Mutating a minibinder against a MarR family regulator

The target was a MarR family transcriptional regulator from Actinomycetota, possibly a single domain of it.

Target sequence: MIDSARTEVEQGLYQSRWERATPTQWAFMSAMAIDNDAPSSMAELVTRLGKERTTDLSVNRRDLIRSGHIYTPERGFVAVTVPGMADFIARQGE

Starting binder sequence: NNVKKLSKEEIQEKIIQIAAENGLTFSEDTLKKYTRIAYIIYSLLFDDIVESSPSPEAAEIKLEKLLRSIGLSFVEKLEELEN

This is the structural model for those sequences.
């Protein structure tokens, strides 16, 4: 089944963001998708991405904040700026 | 010679195994969602892990650790919902 209105939203908003981010940045955001739209702790993201420490993610976190993909709702946490990103990311695996 | 890149189906099998080791079975819809997420993370990080690893053996260990970490995160989320 094809939903043209949903596809247009995904094309205009999420597809543009998908094309601009690096594979490592999208892996970061895909690990956030486990929490859906709720904030993700940096400690859990380190584990989900097979890294050793939070500083291993510092460059990707900084770049995603600068690009407006994520923000820090409180110390040690990140969240997506646009709701529904987790659903978009999950659909990319189809 | 080269590091084998797992298929989506092989990743799903590992997620099922990790859940079973922890006494859990995901519903069909949950397994489909978690498999998609794991496949994306694995696929996006595969080249970086292989290229940054000192050997194919080190890359394989890192990729296995990655999938186990993802699978255990899914188990933790499901256990939170069931309790």
């Amino acid at each position: 089944m094809i939903d043209s209105a949903r596809t247009e939203v995904e094309q205009g908003l999420y597809q543009s963001r998908w094309e601009r981010a690096t594979p490592t940045q999208w892996a970061f955001m895909s690990a956030m998708a486990i929490d859906n739209d709720a904030p993700s702790s940096m400690a859990e993201l380190v584990t989900r991405l097979g890294k050793e420490r939070t500083t291993d993610l510092s460059v990707n976190r900084r770049d995603l904040i600068r690009s407006g993909h994520i923000y820090t709702p409180e110390r040690g946490f990140v969240a997506v700026t646009v709701p529904g990103m987790a659903d978009f990311i999950a659909r990319q695996g189809e | 010679n080269n590091v084998k890149k797992l298929s989506k189906e092989e990743i799903q099998e590992k997620i099922i195994q990790i859940a079973a080791e922890n006494g859990l079975t995901f519903s069909e819809d949950t397994l489909k969602k978690y498999t998609r997420i794991a496949y994306i993370i694995y696929s996006l990080l595969f080249d970086d892990i292989v290229e940054s690893s000192p050997s194919p053996e080190a890359a394989e260990i890192k990729l296995e650790k990655l999938l186990r970490s993802i699978g255990l995160s899914f188990v933790e989320k499901l256990e939170e919902l069931e309790n």

All structures and binding outcomes here were predicted from models of the complex, not measured.

The binder with I37V and F74P was predicted to fall far behind the starting sequence, the initial working design. I37, in binder helix 2, had rested against target A33, and F74, in helix 3, against target I34. The variant could not be placed reliably. Proline disrupts helices and valine shortens a hydrophobic contact, so either could have been responsible.

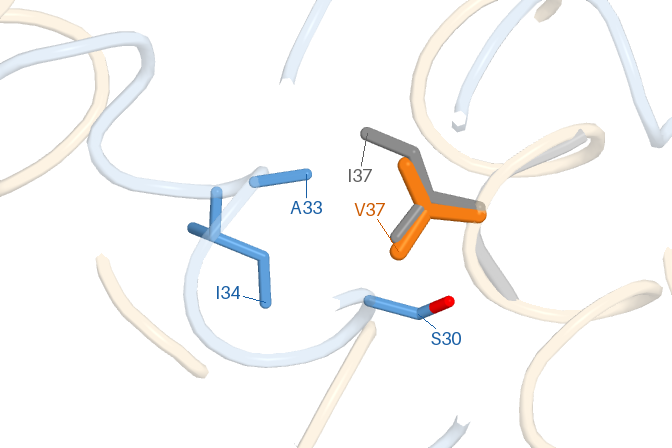
I37V overlaid on the earlier pose near target S30, A33 and I34, with the old side chain gray, the new one orange and target residues blue. In every panel, a dashed line is a polar contact in that particular model; the discussion ignores those that don't recur across predictions.

The computed call for K77L was a large loss. In helix 3, K77 had touched target I34 and formed a salt bridge with D35, despite the like charge of R48 nearby. Leucine gave no dependable binding arrangement, suggesting that the salt bridge was worth more than relief from that repulsion.

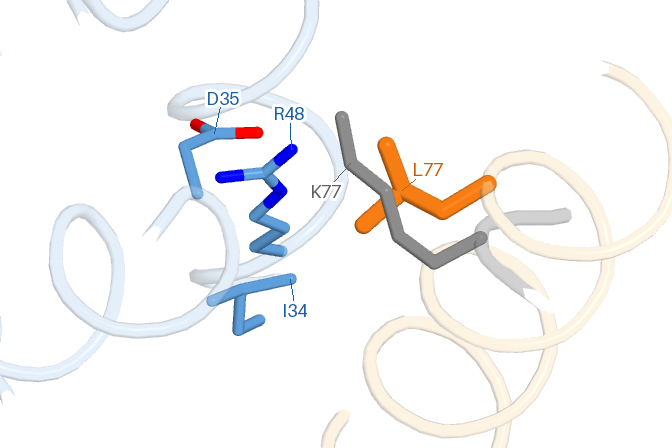
K77L with target I34, D35 and R48.

With K65R and I70F, both in helix 3, predicted affinity was lower than the working design's. K65 had grazed target G50, whereas arginine found no lasting contact. Phenylalanine at 70 lay against target R48, which isoleucine had only brushed, but the added contact did not bring a better result.

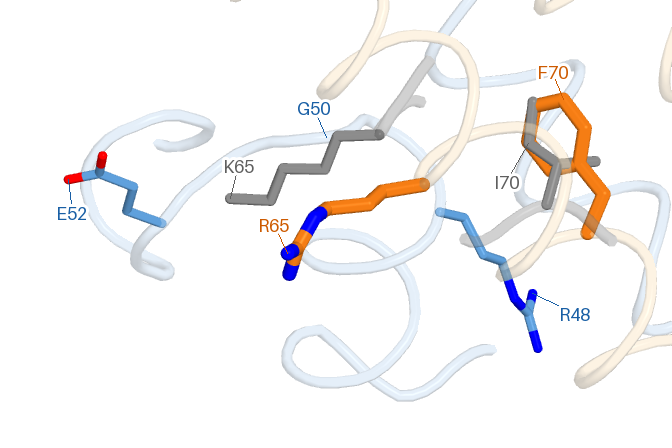
I70F and K65R with target R48, G50 and E52.

S73Y with K77R probably made a much worse binder, according to the model. S73 had sat against target R48, one helical turn from K77 and its salt bridge. No convincing complex emerged. Arginine preserved the charge, so crowding by tyrosine was a plausible cause, although the two mutations were not separated.

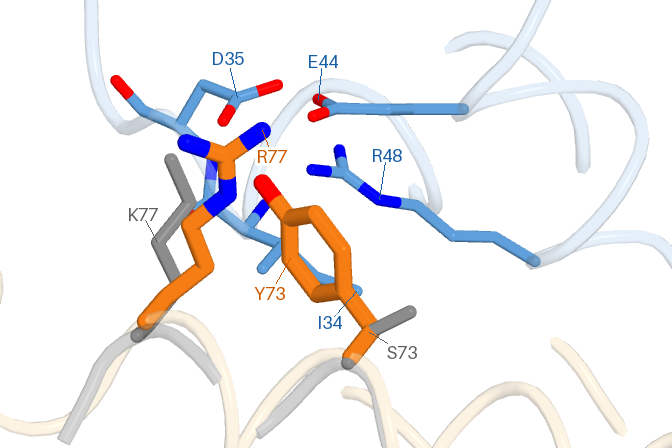
S73Y and K77R overlaid on the earlier pose near target I34, D35, E44 and R48.

Comparing I37K with the working design, the prediction heavily favored the working design. The variant had no reliable placement. Isoleucine had covered the methyl group of target A33, and lysine probably brought a charge into a spot suited to hydrocarbon.

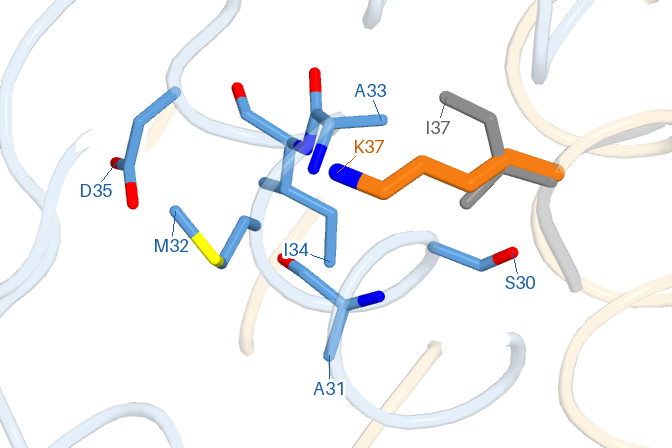
I37K overlaid on the earlier pose near target S30 through D35.

Bearing L44N and S73A, the binder was predicted to bind much more strongly, and it became the working design. In helix 2, L44 had touched target P23, W26 and A27, while asparagine kept only P23. Alanine at 73 retained target R48 and added I34. Elsewhere, binder I40 gained target S30 and lost G93, K8 lost its hydrogen bond to the target G93 backbone, and R36 stopped packing against target E94. These shifts suggested that the binder had settled differently, perhaps helped by a small nonpolar residue at 73, but neither mutation could be credited alone.

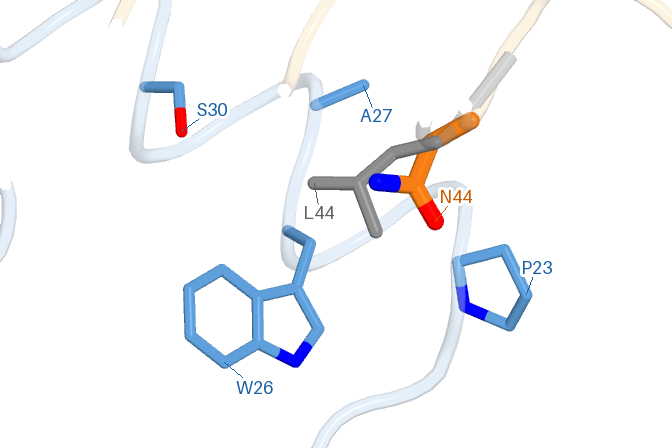
L44N with target P23, W26, A27 and S30.

The binder with I41P and A73K badly underperformed the working design in the prediction. I41 had lain against target S30 and A31, and A73 against I34 and R48. The model found no trustworthy arrangement. Proline could have distorted helix 2, while lysine put a long, positive side chain beside the target's arginine.

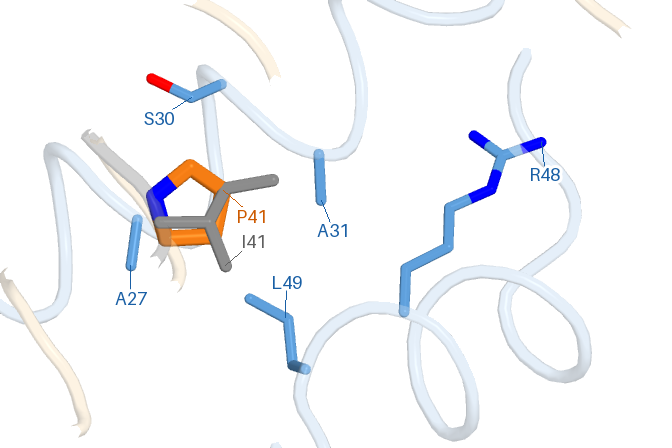
I41P overlaid on the earlier pose near target A27, S30, A31, R48 and L49.

The modelled verdict on A73L with L81V was a large loss, and the binder's position was uncertain. L81, in helix 3, had made no consistent target contact. Leucine at 73 may have been too big for the space beside target I34 and R48, though valine could also have weakened the helix.

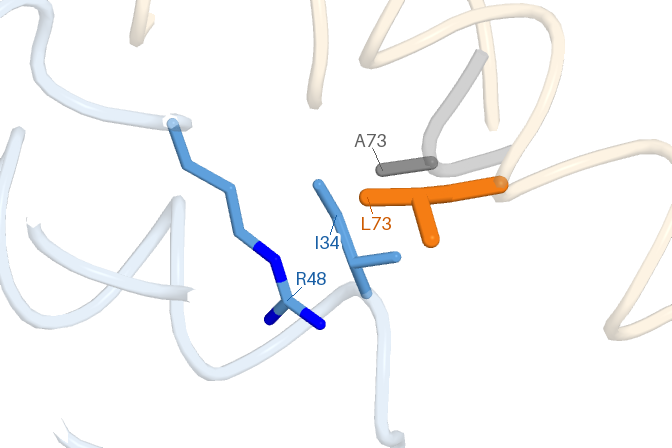
A73L with target I34 and R48.

For I37M with L45M, both in helix 2, expected affinity was below that of the working design. M37 kept isoleucine's contacts with target A33 and I34 and reached A86. M45 touched target A27 and L49, as leucine had. The contacts did not explain the decline, though flexible methionines can cost more to hold in place.

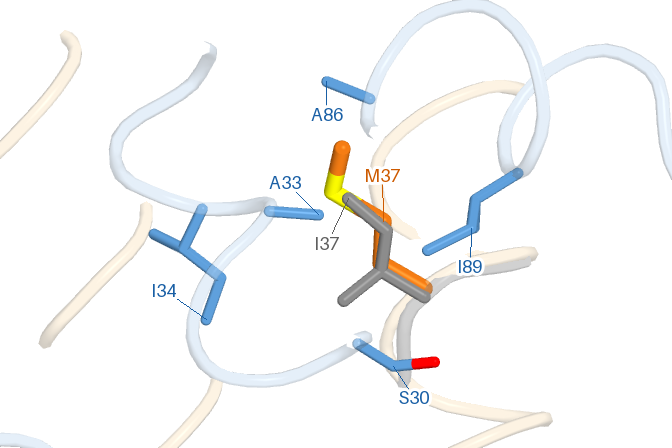
I37M with target S30, A33, I34, A86 and I89.

L66M with A73Q was predicted to make a far poorer binder. In helix 3, M66 kept target L49 and added G50. Q73 hydrogen-bonded to target R48 but gave up I34. Binder S69 also gained a hydrogen bond to target T47, and I70 met I34 and R48. The new contacts did not account for the loss, but another larger residue at 73 had accompanied a poor result.

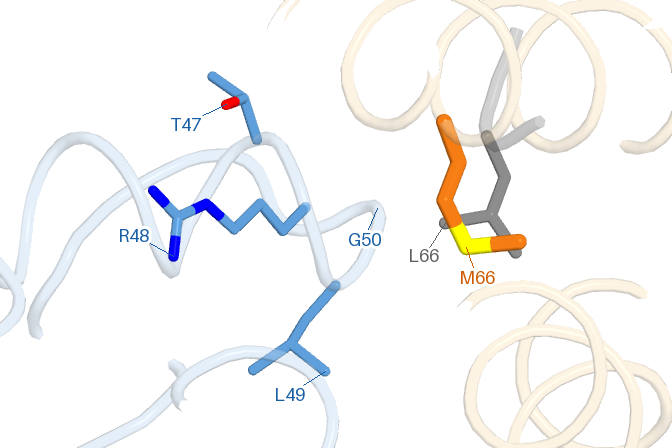
L66M with target T47, R48, L49 and G50.

Between I40L and the working design, the computed advantage went to the variant, which was carried forward. In helix 2, isoleucine had touched target W26 and S30. Leucine kept W26 and exchanged S30 for I89. Moving the branch point one carbon outward apparently let this side chain reach a more hydrophobic partner.

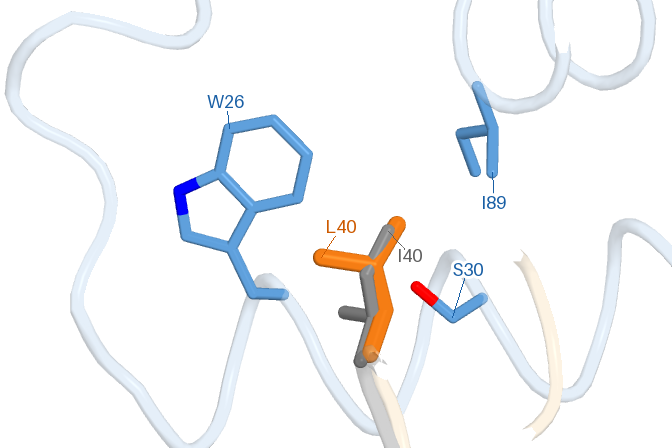
I40L with target W26, S30 and I89.

Bearing R36H and F74M, the binder had roughly unchanged predicted affinity, and neither mutation was kept. In helix 2, R36 had lain against target Q92 and G93. Histidine retained both, added I89 and hydrogen-bonded to the G93 backbone. M74 covered target I34 as phenylalanine had. Both may have been tolerated, or their effects may have cancelled.

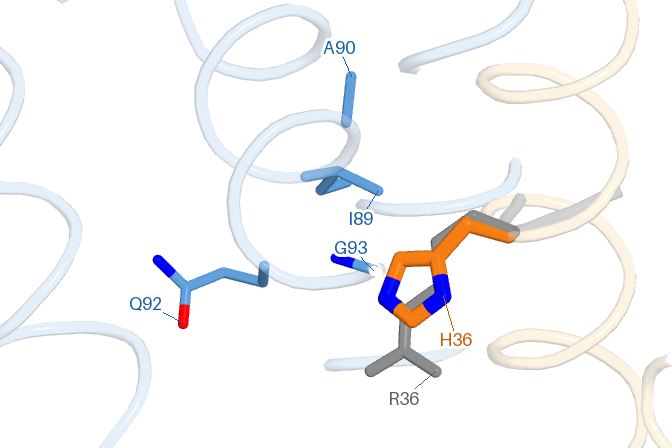
R36H with target I89, A90, Q92 and G93.

The binder with R36M and S69N was predicted to outbind the working design and replaced it. Methionine kept target Q92 and G93 and added I89, while N69 touched target T47 as serine had. Binder K33 also gained contact with target A86. An uncharged, flexible chain may have suited I89, but histidine had reached it too without a net gain, and N69 could have contributed.

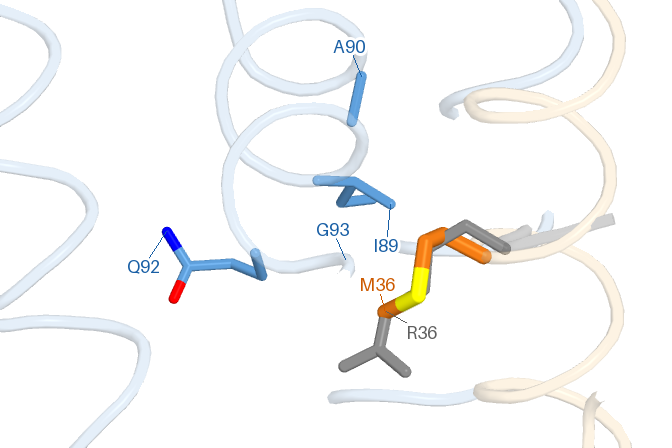
R36M with target I89, A90, Q92 and G93.

The computed call for K62M was essentially no change, so the working design stood. Both side chains at this helix 3 position only skimmed target G50, probably too lightly for their chemistry to matter.

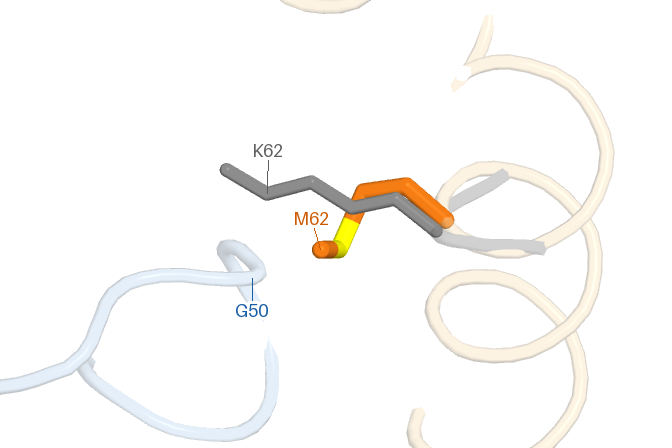
K62M with target G50.

With K33E and L45K, modelled affinity was far lower than the working design's. In helix 2, K33 had hydrogen-bonded to target N36 and touched A86 and A90, while L45 had lain against A27 and L49. The variant could not be positioned with confidence. Reversing one charge and placing another against a hydrophobic patch were both plausible causes.

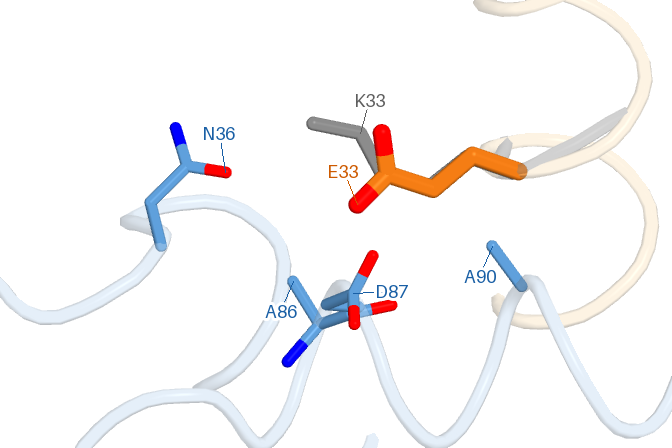
K33E overlaid on the earlier pose near target N36, A86, D87 and A90.

M36F with I41L was predicted to make a much weaker binder. F36 kept target I89, Q92 and G93, and L41 added A27 to S30 and A31. Binder N44 also gained target A27, but I37 lost I34. The altered shapes may have nudged helix 2 out of its fit, though the contacts left the size of the loss unexplained.

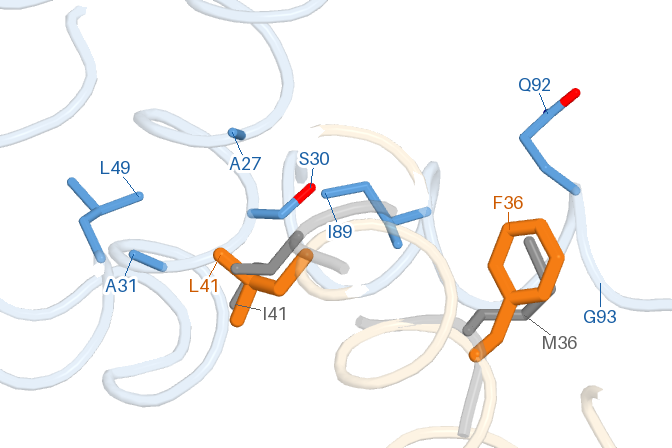
I41L and M36F with target A27, S30, A31, L49, I89, Q92 and G93.

The best design carried R36M, I40L, L44N, S69N and S73A. It was predicted to bind far better than the start, with a confidently modelled interface.

Final binder sequence: NNVKKLSKEEIQEKIIQIAAENGLTFSEDTLKKYTMIAYLIYSNLFDDIVESSPSPEAAEIKLEKLLRNIGLAFVEKLEELEN

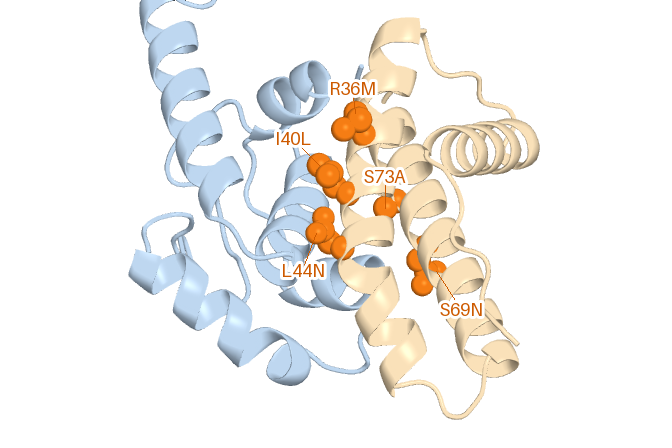
The final complex, with the target pale blue, the binder pale orange and the mutated side chains as orange spheres.

Overall, the predictions favored a mostly hydrophobic face on binder helix 2: M36 against target I89, Q92 and G93, I37 against A33 and I34, I41 against S30 and A31, and L45 against A27 and L49. Leucine beat isoleucine at 40, and in the final model it touched target W18 and I89. Polar residues completed this face, with K33 hydrogen-bonding to target N36 and N44 beside P23.

On helix 3, they favored L66 against target L49, N69 against T47, a small alanine at 73 and a hydrophobic residue at 74 against I34, and K77 paired with D35. They argued against lysine at 37 and against giving up that salt bridge. Less certainly, since these mutations came in pairs, they disfavored helical prolines, large residues at 73, a reversed charge at 33 and a new charge at 45. Extra contacts alone were a poor guide to predicted binding.